Reshaping a minibinder along the edge of an enzyme domain

A phenylalanine sat on one of the target's strands, with a leucine and an isoleucine on strands nearby, making a greasy patch with polar side chains around it. The target was a mandelate racemase/muconate lactonizing enzyme N-terminal domain-containing protein from Chloroflexota, and the binder was a 70-residue miniprotein. All structures and binding effects here were computed rather than measured, and they may be mistaken.

Target sequence: MKITDIRLRQLTGTMEVDGTFMEERLVMPLDVYEEFRVQGPPAHGNQIDDNHYQLNQVFVQIDTDEGVSGISGPTMPGGTAFHVWEMRNFLIGRDPLATEFLWDIMHRKSVHGRQGEPMMAISLIDNALWDLKGKWF

Starting binder: HRRLRVIAVFRREPDMSRETAMEQARLFVRRLARAILRLRRRRRRGRDERVVVRLYIDDDGNVIGTLEFD

That phenylalanine was the target's Phe59, and the binder's first helix covered it with Gln24 and Leu27. The binder's first strand ran alongside the target, its residues 5, 7, 9 and 11 making backbone hydrogen bonds to the target's Asp18, Glu16, Thr14 and Thr12. A script chose the substitutions, and each mutant was built on and compared with the best design so far, the working design.

For R5N, the predicted direction of binding was flat. Asparagine kept arginine's hydrogen bond to the target's Asp18, as one would expect of a bond between backbones. The starting binder remained the working design.

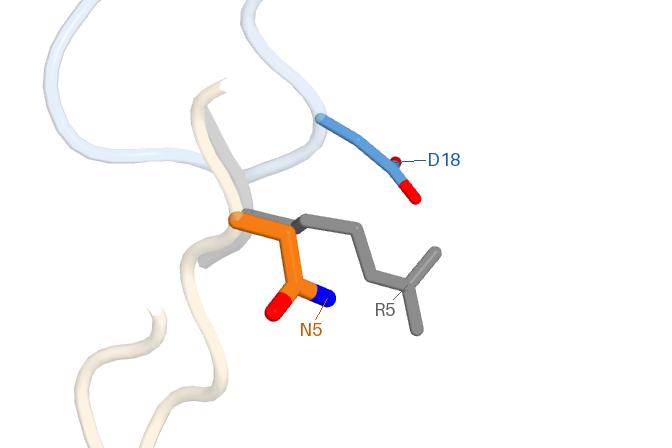
R5N beside the target's Asp18, with the old side chain in gray, the new one in orange and the target's residues in blue. The close-ups each come from a single predicted structure, whose polar contacts are dashed; the description keeps to bonds found in a majority of the models.

I7T/A8L was a predicted gain for binding. Threonine preserved the backbone bond to the target's Glu16. Ala8 had only grazed the target, whereas leucine reached its Met15, although the binder's Val6 lost touch with the target's Val17. Extra hydrophobic contact is a plausible cause, but neither substitution was tested alone. Both were carried forward.

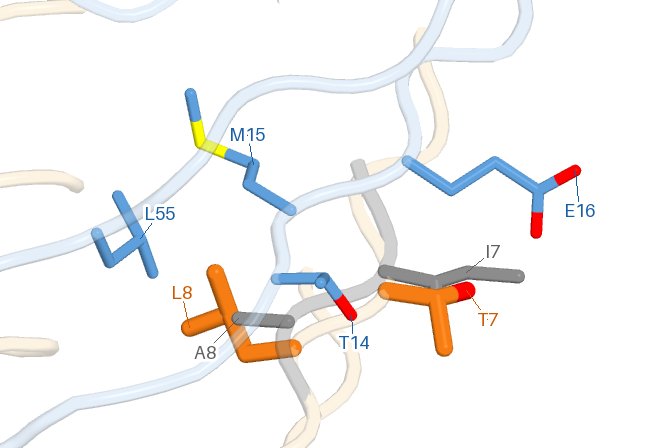
I7T/A8L with the target's Thr14, Met15, Glu16 and Leu55.

The model suggested that Q24L left affinity higher than before. On the binder's helix, glutamine had lain against the target's Phe59 and Ile71, and leucine kept both while adding Leu11. The binder's Asp15 and Met16 lost their contacts with the target's Arg9, yet the mutant still came out ahead. Replacing a polar amide with hydrocarbon probably suited this greasy patch, and Leu24 joined the working design.

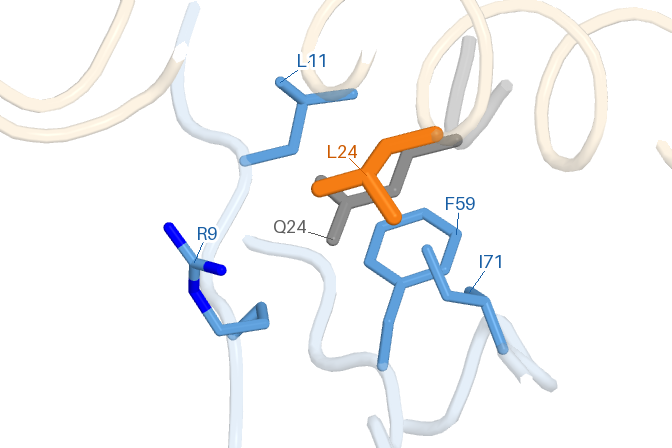
Q24L among the target's Arg9, Leu11, Phe59 and Ile71.

Swapping in L4E/L24K/R43I made for a much weaker binder in the prediction. Lys24 hydrogen-bonded to the target's Gln61, but gave up Leu11 and brought a positive charge near the target's Arg9. Glu4 put another charge against the target's Phe21, where leucine had been, and Ile43 traded the target's Glu23 and Glu24 for Arg25. Charges on hydrophobic surfaces were a likely cost, though the blame could not be divided. The mutant was dropped.

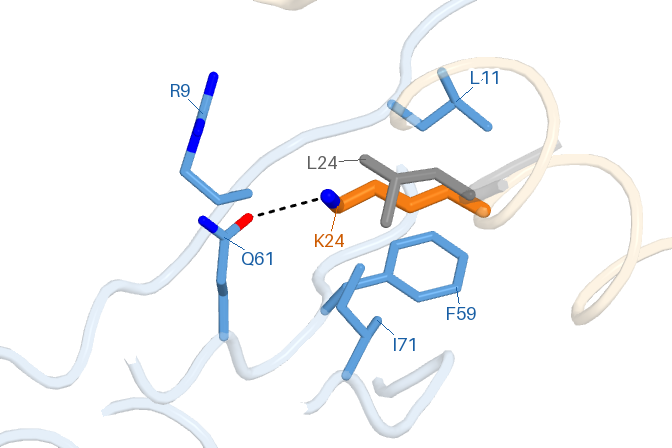
L24K with the target's Arg9, Leu11, Phe59, Gln61 and Ile71.

When V6L/V51A was engineered in, the target was predicted to find an essentially unchanged partner. The longer Leu6 reached the target's Val17 as well as Met15, and the binder's Leu8 picked up the target's Leu55. Position 51 made no lasting contact either way. The added contacts brought no clear benefit, and neither substitution was kept.

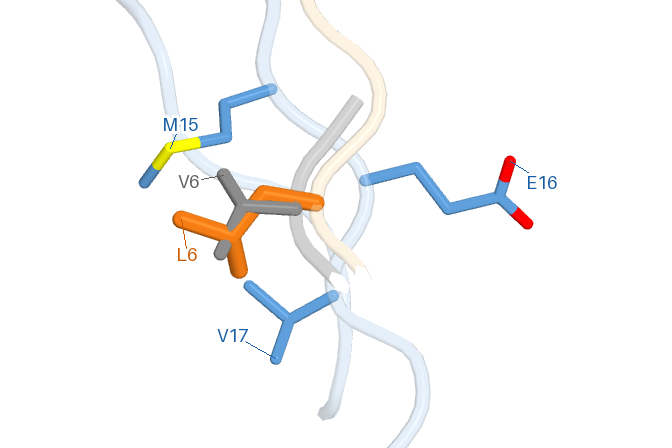
V6L beside the target's Met15, Glu16 and Val17.

With T7H/R11Q, the modelled binder appeared to hold the target about as tightly. Both positions kept their backbone bonds, to the target's Glu16 and Thr12, so side-chain identity seemed to matter little there. The working design stayed as it was.

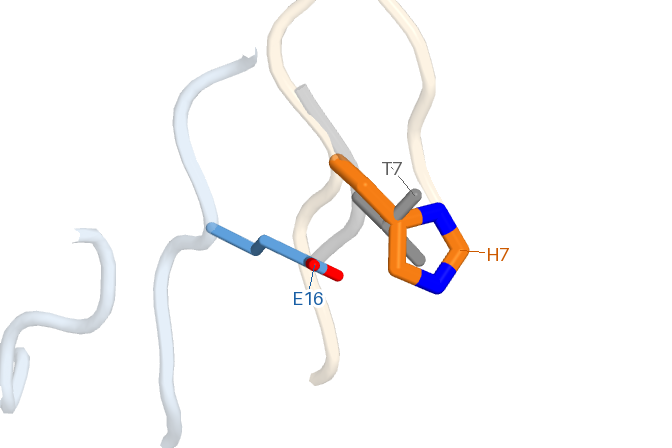
T7H next to the target's Glu16.

For R11K, computed binding moved neither up nor down. Lysine conserved both the positive charge and the backbone bond to the target's Thr12, and it was not adopted.

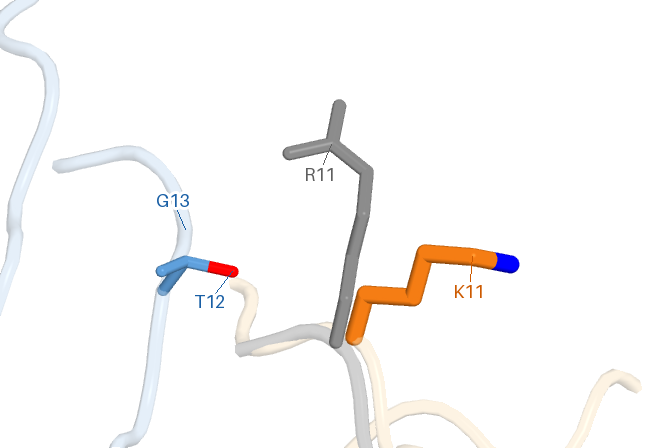
R11K with the target's Thr12 and Gly13.

L8P/F10L/F28Y was binding-neutral in the model. Pro8 only brushed the target's Met15, while Leu10 took over phenylalanine's contacts with the target's Leu11 and Leu55. Tyr28 stayed on the target's Leu55 and Gln57 but left Pro74. New contacts from the binder's Met16 and Leu27 may have offset the losses, which also cautions against treating Leu8 as essential. Nothing was carried forward.

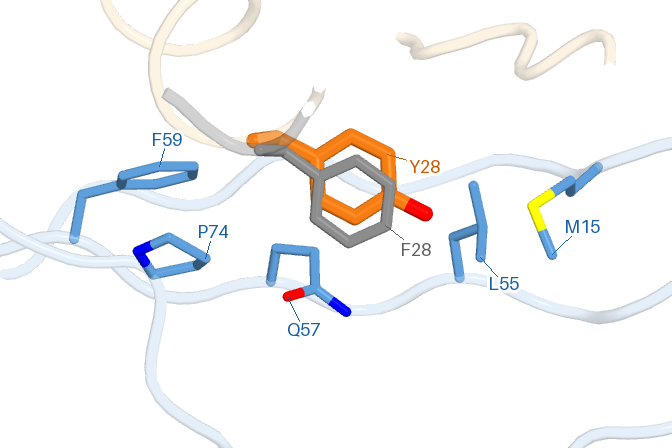
F28Y with the target's Met15, Leu55, Gln57, Phe59 and Pro74.

The model suggested that L8W/F28H/R43L left affinity lower than before. Trp8 still met the target's Met15, and Leu43 kept the target's Glu23 but lost Glu24. The clearest change was at binder position 28, where histidine hardly reached the Leu55 and Gln57 that phenylalanine had covered. A smaller, more polar ring may have served this surface poorly, though it was not tested alone. The mutant was set aside.

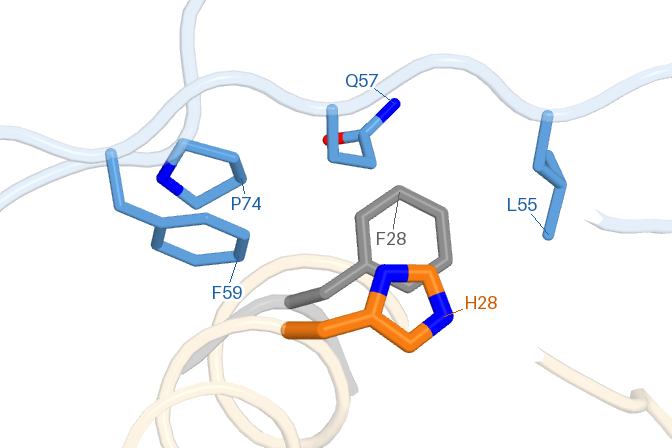
F28H near the target's Leu55, Gln57, Phe59 and Pro74.

Swapping in R2H/V6H/E23W gave a far weaker predicted binder. His2 lost arginine's salt bridge to the target's Glu23. On the binder's helix, Trp23 still touched the target's Ile71 and removed a like-charge encounter with Asp131, but forfeited the salt bridge to Lys135. His6 shifted from the target's Met15 to Val17 and Asp18, hydrogen-bonding to the latter's backbone, and the binder's Leu4 came away from the target's Gly19 and Phe21. Lost charge pairs and disturbed strand packing could both have contributed, and all three substitutions were discarded.

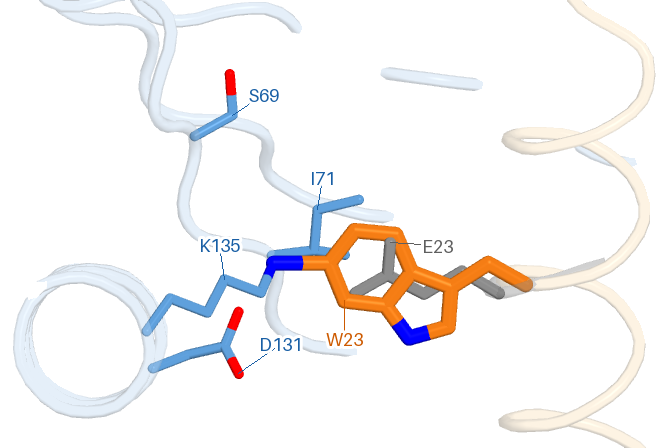
E23W with the target's Ser69, Ile71, Asp131 and Lys135.

Once V6L/F10L/L39E was built in, the target was predicted to find a tighter partner. Leu6 again spanned the target's Met15 and Val17. The smaller Leu10 kept the target's Leu55 but released Leu11, while the binder's Met16 moved onto the target's Leu11 and Arg9, and Leu8 reached Leu55. Position 39 had no lasting target contact before or after. Since V6L and F10L had each appeared in neutral mutants, the gain may have come from their combination or from an indirect effect of Glu39. All three entered the working design.

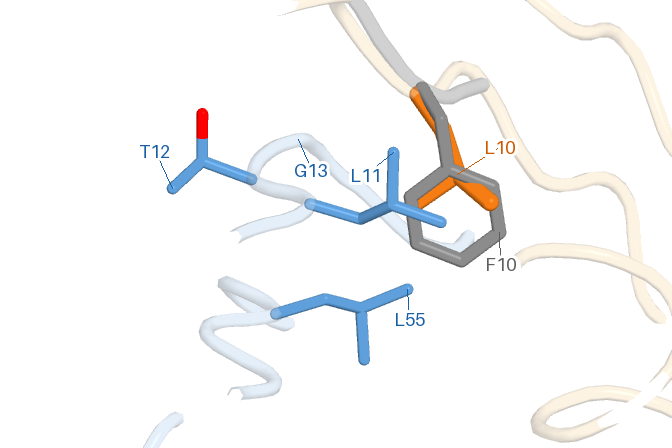
F10L beside the target's Leu11, Thr12, Gly13 and Leu55.

With R3G/R47D/D59G, the binder appeared in the model to bind about as tightly. All three sat in binder loops: position 3 only skimmed the target around Asp18 and Gly19, and the others made no stable contact. That probably explains why such drastic changes in chemistry passed unnoticed. None was retained.

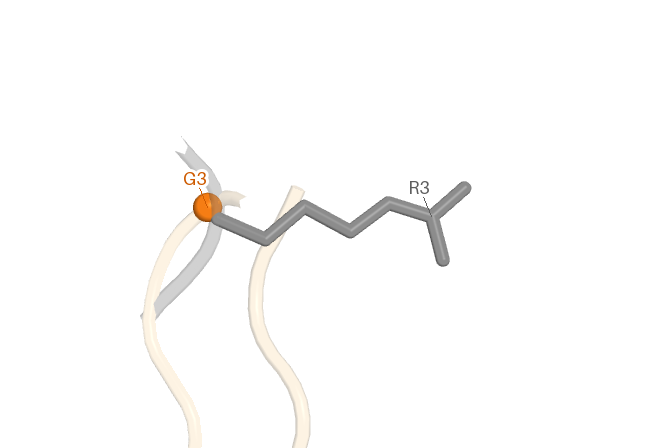
R3G, with no target residue close enough to be drawn.

For E23D/L27E/R43P, the predicted direction was downward. Asp23 kept the salt bridge to the target's Lys135 and avoided Asp131, but no longer reached Ile71. Glu27 abandoned leucine's contacts with the target's Phe59, Ile71 and Ser72. Pro43 lost arginine's salt bridge to the target's Glu23, and proline also tends to disrupt helices. Uncovering the greasy patch was one likely cost among several, and the working design stood.

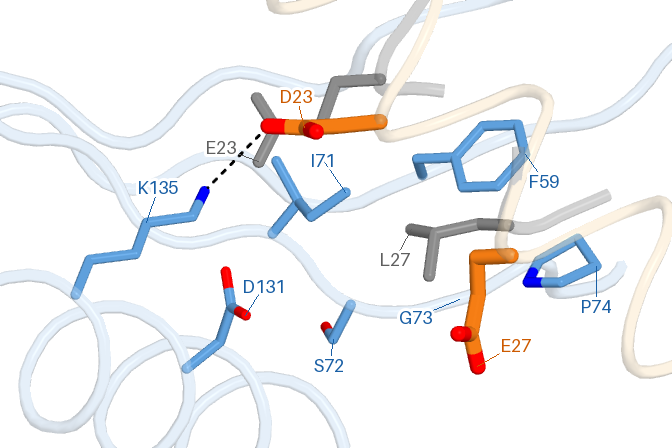
L27E and E23D with the target's Phe59, Ile71, Ser72, Gly73, Pro74, Asp131 and Lys135.

R3H/L4F/L24Y was a computed loss for binding. His3 remained peripheral, and Phe4 exchanged the target's Gly19 for Val17, Thr20 and Pro29 while keeping Phe21. Tyr24 kept all of leucine's partners and added a hydrogen bond to the target's Gln61, although the binder's Leu8 slipped off Leu55. These contacts did not readily explain the decline; the larger rings may simply have fitted less comfortably. The mutant was not kept.

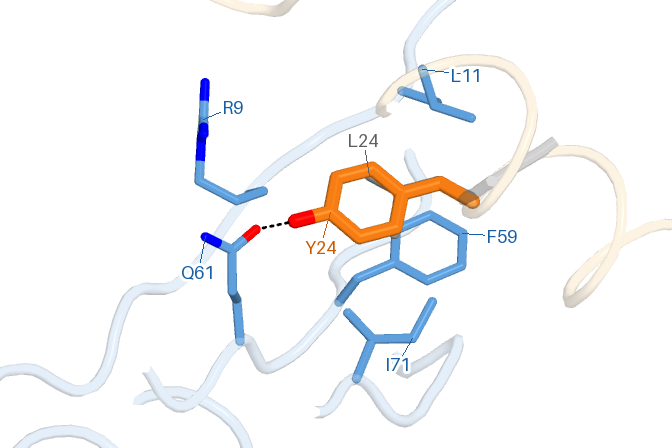
L24Y among the target's Arg9, Leu11, Phe59, Gln61 and Ile71.

The model suggested that R11K/R31Q left affinity about where it was. Lys11 maintained the backbone bond to the target's Thr12. Gln31 still leaned on the target's Pro74 but lost arginine's hydrogen bond to its backbone, which apparently counted for little. Both arginines stayed in the working design.

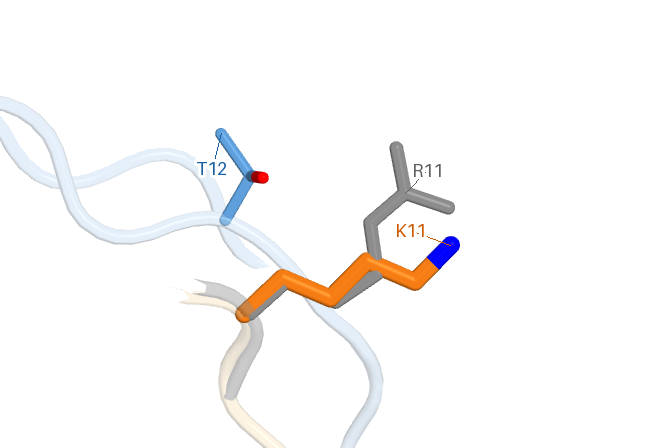
R11K next to the target's Thr12.

Swapping in R31Q/E49V left a predicted binder of much the same strength. Gln31 again touched the target's Pro74 without the hydrogen bond, and loop position 49 stayed clear of the target. A few other contacts lapsed, including the binder's Phe28 with the target's Phe59, at no evident cost. The working design was unchanged.

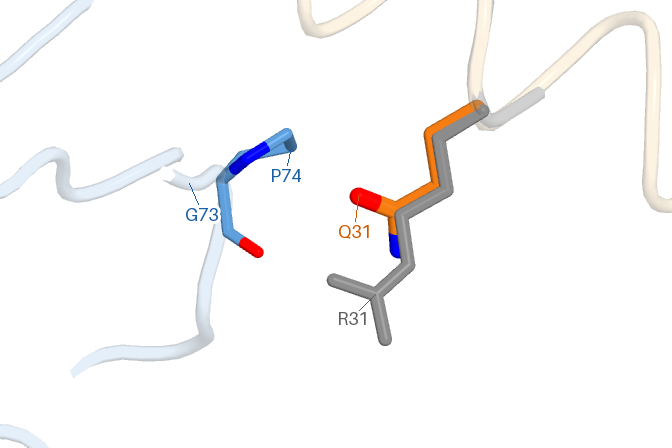
R31Q with the target's Gly73 and Pro74.

With R11K engineered alone into this working design, the target was again predicted to find an unchanged partner. The backbone bond to the target's Thr12 persisted, as it had with every side chain tried there, and the substitution was left out.

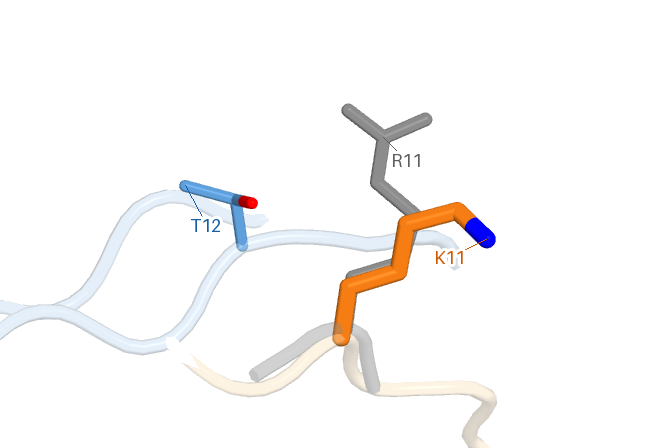
R11K alongside the target's Thr12.

The best design overall carried V6L/I7T/A8L/F10L/Q24L/L39E. It was predicted to bind far better than the starting binder, and its interface was modelled with confidence.

Final binder: HRRLRLTLVLRREPDMSRETAMELARLFVRRLARAILRERRRRRRGRDERVVVRLYIDDDGNVIGTLEFD

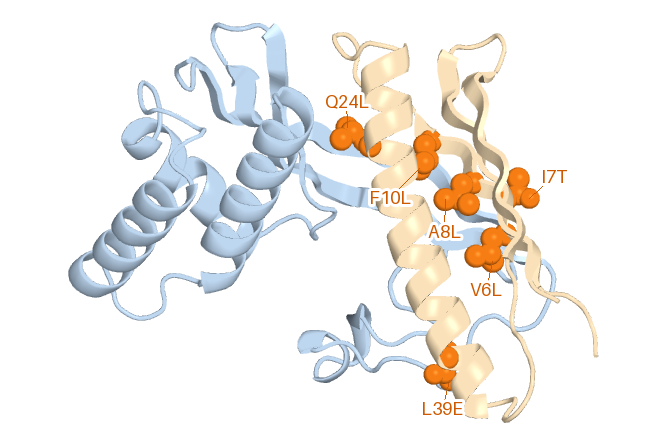
The whole final complex, with the target in pale blue, the binder in pale orange and the side chains that differ from the start as orange spheres.

For this target, the predictions favored a strand paired with its Thr12 to Asp18 stretch through the backbone of binder positions 5, 7, 9 and 11. Side chains were interchangeable where tried at 5, 7 and 11. Between them, the best design used leucines at 4, 6, 8 and 10 to cover the target's Phe21, Met15, Val17 and Leu55, though none earned individual credit.

On the binder's helix, the clearest preference was for leucine over glutamine at 24, facing the target's Leu11, Phe59 and Ile71. The predictions also favored keeping a hydrophobic residue at 27, phenylalanine or tyrosine at 28, and the salt bridges from binder Glu23 to target Lys135 and from binder Arg43 to target Glu23. Going by mutants with several substitutions, the things to avoid were charges at 4, 24 and 27, bulky rings at 4, 23 and 24, histidine at 6 or 28, and proline in the helix. Neither mutant that gained a hydrogen bond to the target's Gln61 came out ahead, so the predictions favored a well-fitted hydrophobic cover over Phe59 above reaching for that polar neighbor.